The target is a diamine N-acetyltransferase from Chloroflexota.

Target sequence: MTTIQRAIPEQAAELTTLTIAAKRHWNYSEKWIQIWLPLLTISPEYIRENETWAAVQNGRCIAYYSLKSDSEFLWLDNLWVLPEFMGQGIGRELFHHALERSRALGAATLKIESDPNAQSFYEKMGARKVGEQHTEVDGQPRMLPLMKIGL

Starting binder sequence: SNFYANLSKKELIETLRELLRILYKDDKEADEIVDQIEKQIKKKKMSHDSVYFTIYVTVKYGLEVNGSSDLSDEDYDKVQDFLDSYDEFMKEQR

A model of the two together, with the target as the first chain:
Amino acid sequence: MTTIQRAIPEQAAELTTLTIAAKRHWNYSEKWIQIWLPLLTISPEYIRENETWAAVQNGRCIAYYSLKSDSEFLWLDNLWVLPEFMGQGIGRELFHHALERSRALGAATLKIESDPNAQSFYEKMGARKVGEQHTEVDGQPRMLPLMKIGL
Amino acid sequence: SNFYANLSKKELIETLRELLRILYKDDKEADEIVDQIEKQIKKKKMSHDSVYFTIYVTVKYGLEVNGSSDLSDEDYDKVQDFLDSYDEFMKEQR
Repeated sequence: MTTIQRAIPEQAAELTTLTIAAKRHWNYSEKWIQIWLPLLTISPEYIRENETWAAVQNGRCIAYYSLKSDSEFLWLDNLWVLPEFMGQGIGRELFHHALERSRALGAATLKIESDPNAQSFYEKMGARKVGEQHTEVDGQPRMLPLMKIGL
Repeated sequence: SNFYANLSKKELIETLRELLRILYKDDKEADEIVDQIEKQIKKKKMSHDSVYFTIYVTVKYGLEVNGSSDLSDEDYDKVQDFLDSYDEFMKEQR
């Protein structure tokens, strides 16, 4: 049985391990993963400051998402599912939970800076691409789809 | 009372460098990774505790991907002592 629960700071290492495993699933090089580690860590401080919700099965976090506000918008800052639990509808369940939380927070839209490999998932969930964020890693150019969904 | 928790951010980054040089066996590769991580730490203006956590994650991941089979007992103990010290620090933060 899977339940969705508010994450606590003590789960930071578990959620970080989950994030790294999910990111590695897309066959990024180990060097890129290492460079991204500050961006892939979900620290105890981050969990205290940002709504973070975990899907839990048998006492184990198998997926999670987080919501982060900036001065203008609410962002889905993370949505990750352990690779062995992908394809079971857990990501969809978490996304719908995130929409409910976003509405409760009074947001008109939810914005997403998507991993390129996740764009189709968000499109199936009703989000649409509204732009691109151009960045780089280890000197290699990289484009991240900017997506949004109305609430 | 935790030795690593009382280090400055700069000292934590140098600890990371020492441990990654142990794990990666190639000082140039280890240093490139540390330099990129330090750049991100400064860009994000990370707090001391977040820096300590990030370095813990980086060392833990480095041990996972490189393994421990070629490490001397001394080097393995040094890496593992650092990792265990973070777990102790987290227990004290409750």

All structures and outcomes described here are computed predictions, and none has been checked by experiment.

The first variant combines Q36→Y, T58→W and Y61→K, and is a far poorer predicted binder than the starting design, which remains the parent. In the parent, Q36 rests against target I35 and T58 against target L37. Binder Y61, on helix 3, lies across target I20, R24, I33, Q34 and L37 and hydrogen-bonds to target R24 and E30. The variant cannot be placed reliably, so its contacts are unknown. Losing the tyrosine ring or crowding position 58 could be costly, but no single substitution can be blamed.

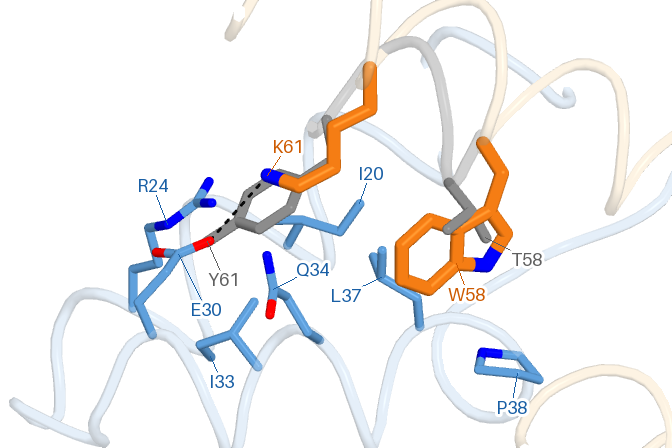
Y61→K and T58→W near target I20, R24, Q34 and L37, with old side chains gray, new ones orange and target residues blue. Dashes in these pictures mark polar contacts in a single prediction; the text counts only contacts that most of the models share.

With Q36→D, F53→R and Y56→R, the modelled interface deteriorates. Binder F53 covers target A12, A13 and T41 through P44, whereas arginine keeps only T41 and S43 of that patch. It adds a salt bridge to target E45, but binder S47 and S50 lose their hydrogen bonds to that glutamate. Binder D36 still touches target I35 while bringing a negative charge close to target D138, and position 56 makes no lasting contact either way. Both reduced packing and repulsion may contribute.

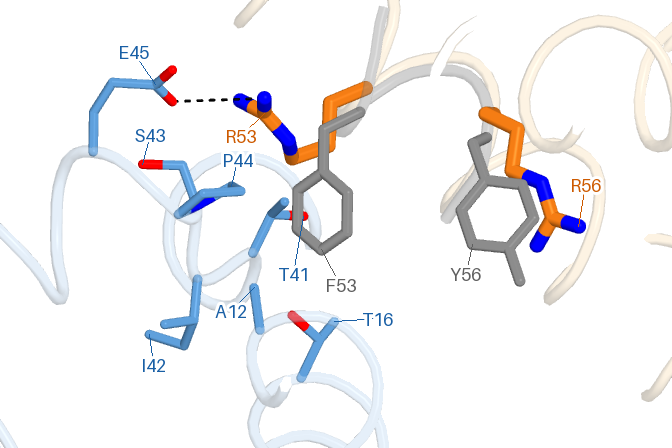
F53→R and Y56→R, shown with target A12, T41, S43, P44 and E45.

V57→L gives a far poorer predicted binder. Both side chains sit against target T16, and binder K44 even gains a hydrogen bond to the backbone of target P38, so the contacts do not explain the loss. Perhaps the longer leucine fits badly between helix 3 and the target.

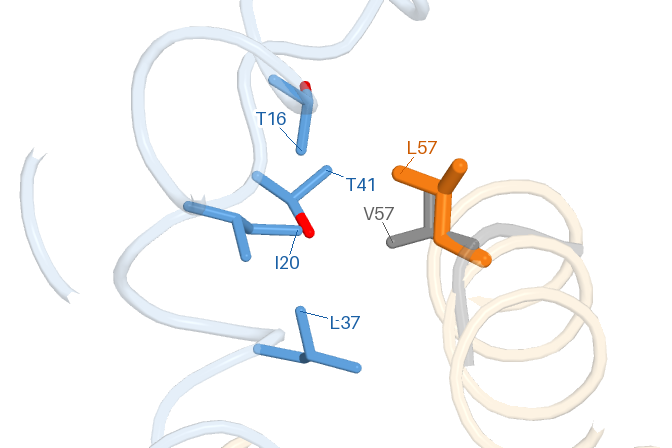
V57→L beside target T16, I20, L37 and T41.

With G62→K, the modelled interface improves greatly, and this variant becomes the parent. Like glycine, the lysine only grazes target Q34. The gains appear on helix 2, where binder I33 now meets target K31 and I35, and binder Q36 hydrogen-bonds to the backbone of target D138. Glycine tends to destabilize helices, so replacing it may steady helix 3 and help seat its neighbor.

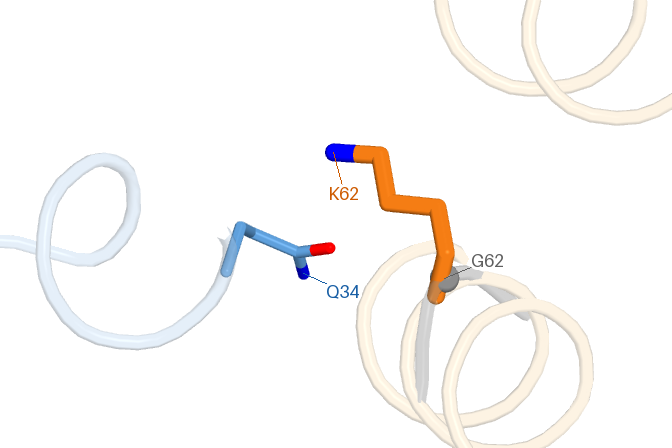
G62→K next to target Q34.

T58→S yields a better predicted binder and is carried forward alongside K62. Threonine leans on target L37, while serine instead forms hydrogen bonds to target Q34, including one through the backbone. Elsewhere, binder T54 gains a hydrogen bond to target T41, and binder K44 reaches target P38. Binder Y24 switches its hydrogen bond from target Q34 to E30, which binder Y61 releases. Removing a methyl group may let helix 3 settle more comfortably against the glutamine.

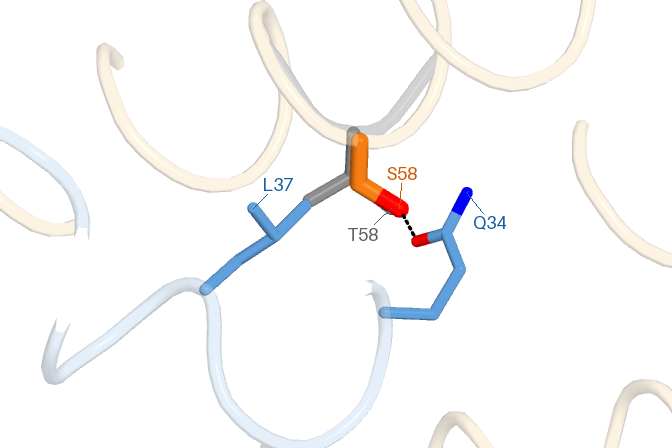
T58→S with target Q34 and L37.

Combining F53→V, Y61→T and R94→K makes a poorer predicted binder. Valine retains only target A12 and T41 from the broad patch under F53. Threonine scarcely reaches the target helices that Y61 lay against, and the hydrogen bond to target R24 is gone. The binder's terminal residue 94 is peripheral in both forms. Shrinking the aromatic side chains is the likely cause, although their shares cannot be separated.

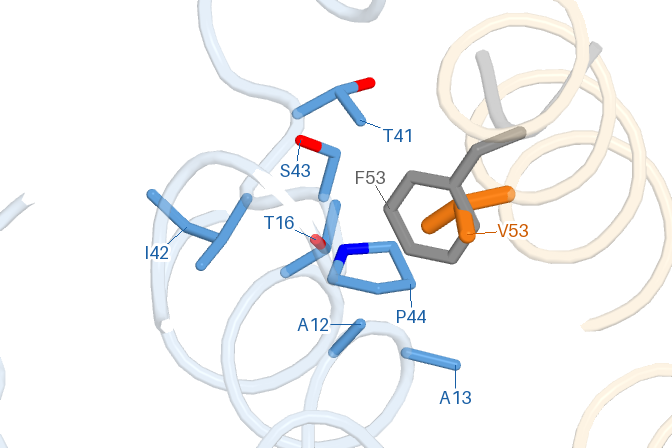
F53→V, shown with target A12, A13, T16 and T41 through P44.

The modelled interface deteriorates sharply with I37→T. From helix 2, isoleucine contacts target Q34, I35 and P38, but threonine keeps only P38. The hydrogen bond from binder T54 to target T41 also disappears. A shorter, polar side chain seems a poor match for this largely nonpolar surface.

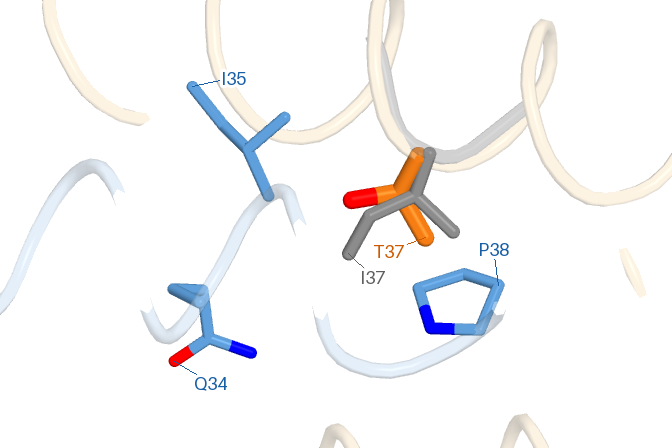
I37→T beside target Q34, I35 and P38.

S50→T leaves predicted binding about the same, so the parent stays. Serine, on helix 3, hydrogen-bonds to target S43 and E45, and threonine keeps the bond to E45. The shared hydroxyl probably makes the exchange tolerable.

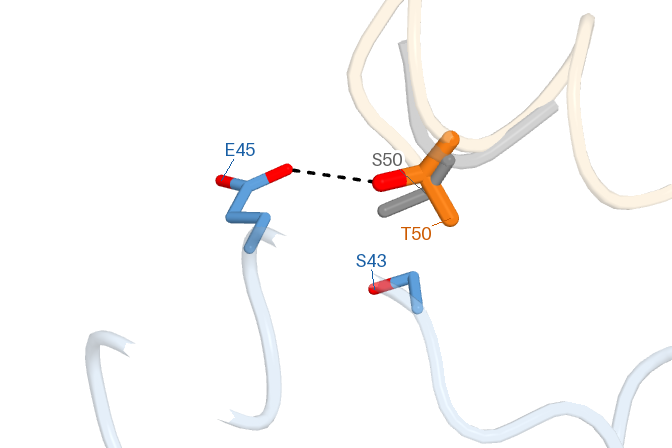
S50→T with target S43 and E45.

M90→F, on helix 4, makes little difference to the modelled interface and is not kept. Phenylalanine preserves methionine's contact with target P44 and adds target E10. Meanwhile, binder I41 loses target P38 and binder T54 loses its packing against target T41, which may offset the gain.

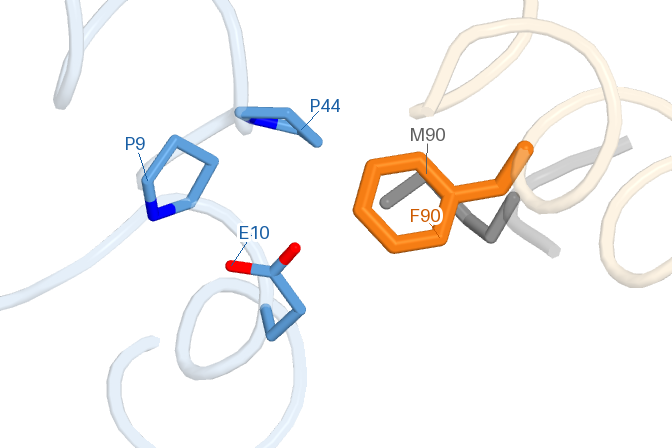
M90→F near target P9, E10 and P44.

T54→H produces a much poorer predicted binder. Threonine fits against target L37, P38 and T41 and hydrogen-bonds to T41. Histidine keeps the first two but loses T41, as does binder V57, and binder Y61 loses its hydrogen bond to target R24. The ring may be too bulky here, disturbing contacts along helix 3.

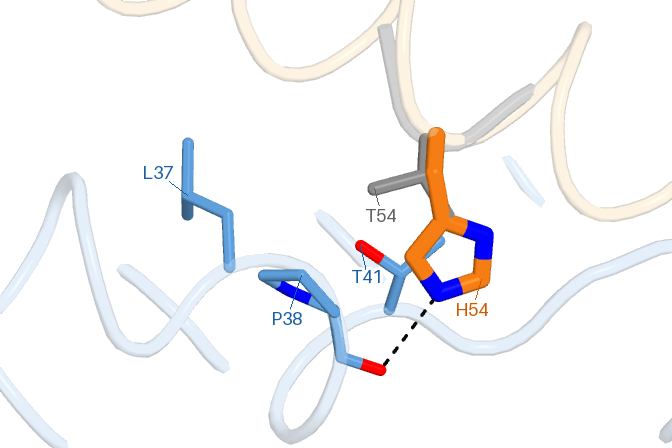
T54→H beside target L37, P38 and T41.

With S47→V, predicted binding is essentially unchanged, and the parent keeps serine. Valine cannot supply the side-chain hydrogen bond that this loop residue made to target E45. That bond appears dispensable, perhaps because binder S50 also engages the glutamate.

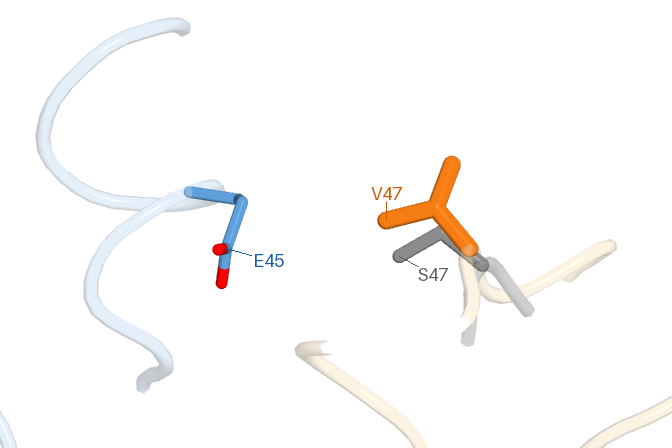
S47→V next to target E45.

The R94→N variant is on a par with the parent as a predicted binder and is set aside. Either side chain merely brushes target E10, suggesting that the positive charge at the binder's tail contributes little.

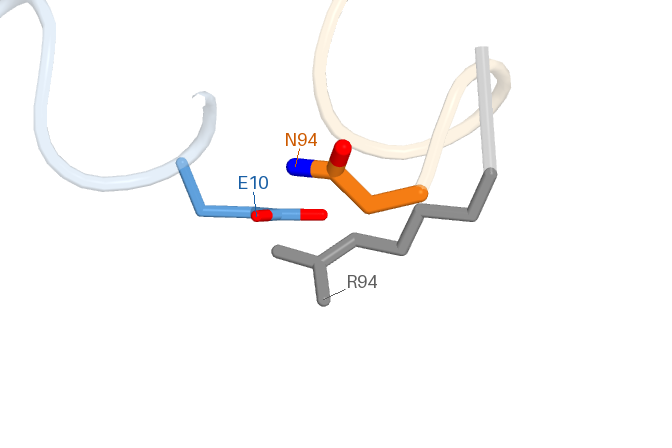
R94→N with target E10.

Together, Q40→L, F53→D and K62→A improve the modelled interface, and all three pass into the new parent. On helix 2, leucine keeps glutamine's contacts with target P38 and L39 and adds target I35, a plausible hydrophobic match. Aspartate touches only target S43, giving up most of the phenylalanine's patch, and binder T54 loses its hold on target T41. Alanine gives up a salt bridge to target E30 that K62 makes in the S58-containing parent, though it also suits a helix well. Leucine is a tempting explanation, but the gain belongs to the combination.

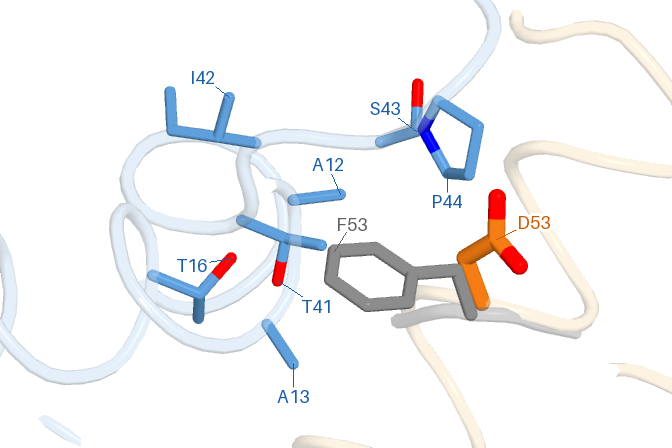
F53→D, shown with target A12, A13, T16 and T41 through P44.

L23→I, Y24→L and R94→Q leave predicted binding about level and are not adopted. On helix 1, position 23 has no persistent target contact in either form, while leucine at 24 loses the tyrosine's packing and hydrogen bond with target Q34. Binder residue 94 stays at the fringe of target E10. The tyrosine seems replaceable, possibly because binder I33, S58 and Y61 also contact that glutamine.

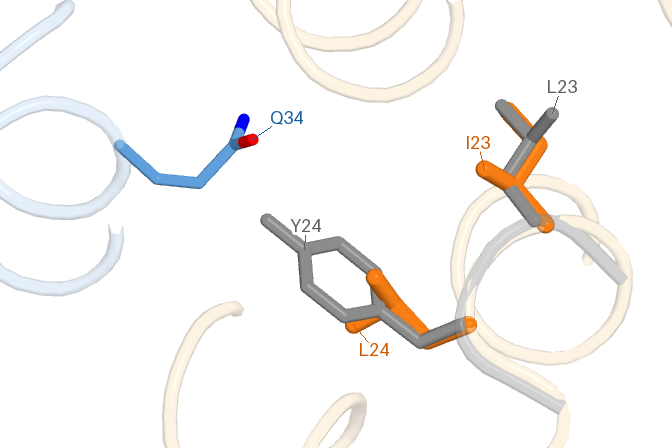
Y24→L and L23→I, shown with target Q34.

A variant carrying L40→Q, D53→F and R94→Q is neither a clearly better nor a poorer predicted binder, so the parent stands. Glutamine at 40 loses target I35, phenylalanine recovers its broad patch, and Q94 settles against target E10. Binder T54 regains its hydrogen bond to target T41. These effects may cancel. Since positions 40 and 53 revert without evident cost, A62 may have contributed to the earlier gain, although no variant isolates it.

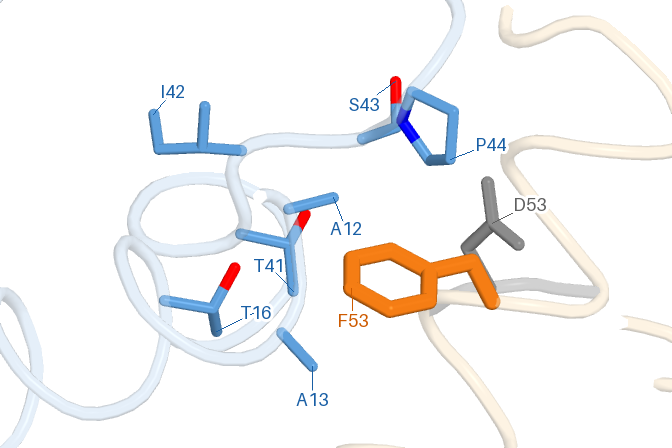
D53→F, shown with target A12, A13, T16 and T41 through P44.

The best design overall differs from the start by Q40→L, F53→D, T58→S and G62→A. It is a far better predicted binder than the starting design, and its interface is modelled with confidence.

Final binder sequence: SNFYANLSKKELIETLRELLRILYKDDKEADEIVDQIEKLIKKKKMSHDSVYDTIYVSVKYALEVNGSSDLSDEDYDKVQDFLDSYDEFMKEQR

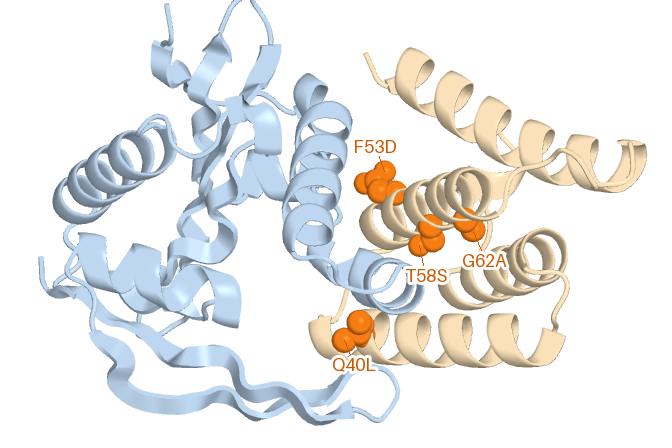
The final complex, with the target pale blue, the binder pale orange and side chains that differ from the start as orange spheres.

Against this target, the predictions favor a binder whose helices 2 and 3 close around the stretch from target Q34 to L39. On helix 2, they favor hydrophobic isoleucine at 37 against target I35 and P38, with either leucine or glutamine at 40. On helix 3, they favor compact side chains: threonine at 54, valine at 57, and serine at 58 beside target Q34. Tyrosine at 61 is worth retaining for its broad contact with target I20, R24, I33 and L37, although it was replaced only in combinations. Position 62 does better with a helix-friendly residue, such as lysine or alanine, than with glycine.

The models tolerate the substitutions tried at binder positions 24, 47, 50 and 90, as well as asparagine or glutamine at 94, and position 53 need not be aromatic in every context. The changes they most clearly disfavor are extra bulk at 54 or 57 and a small polar side chain at 37.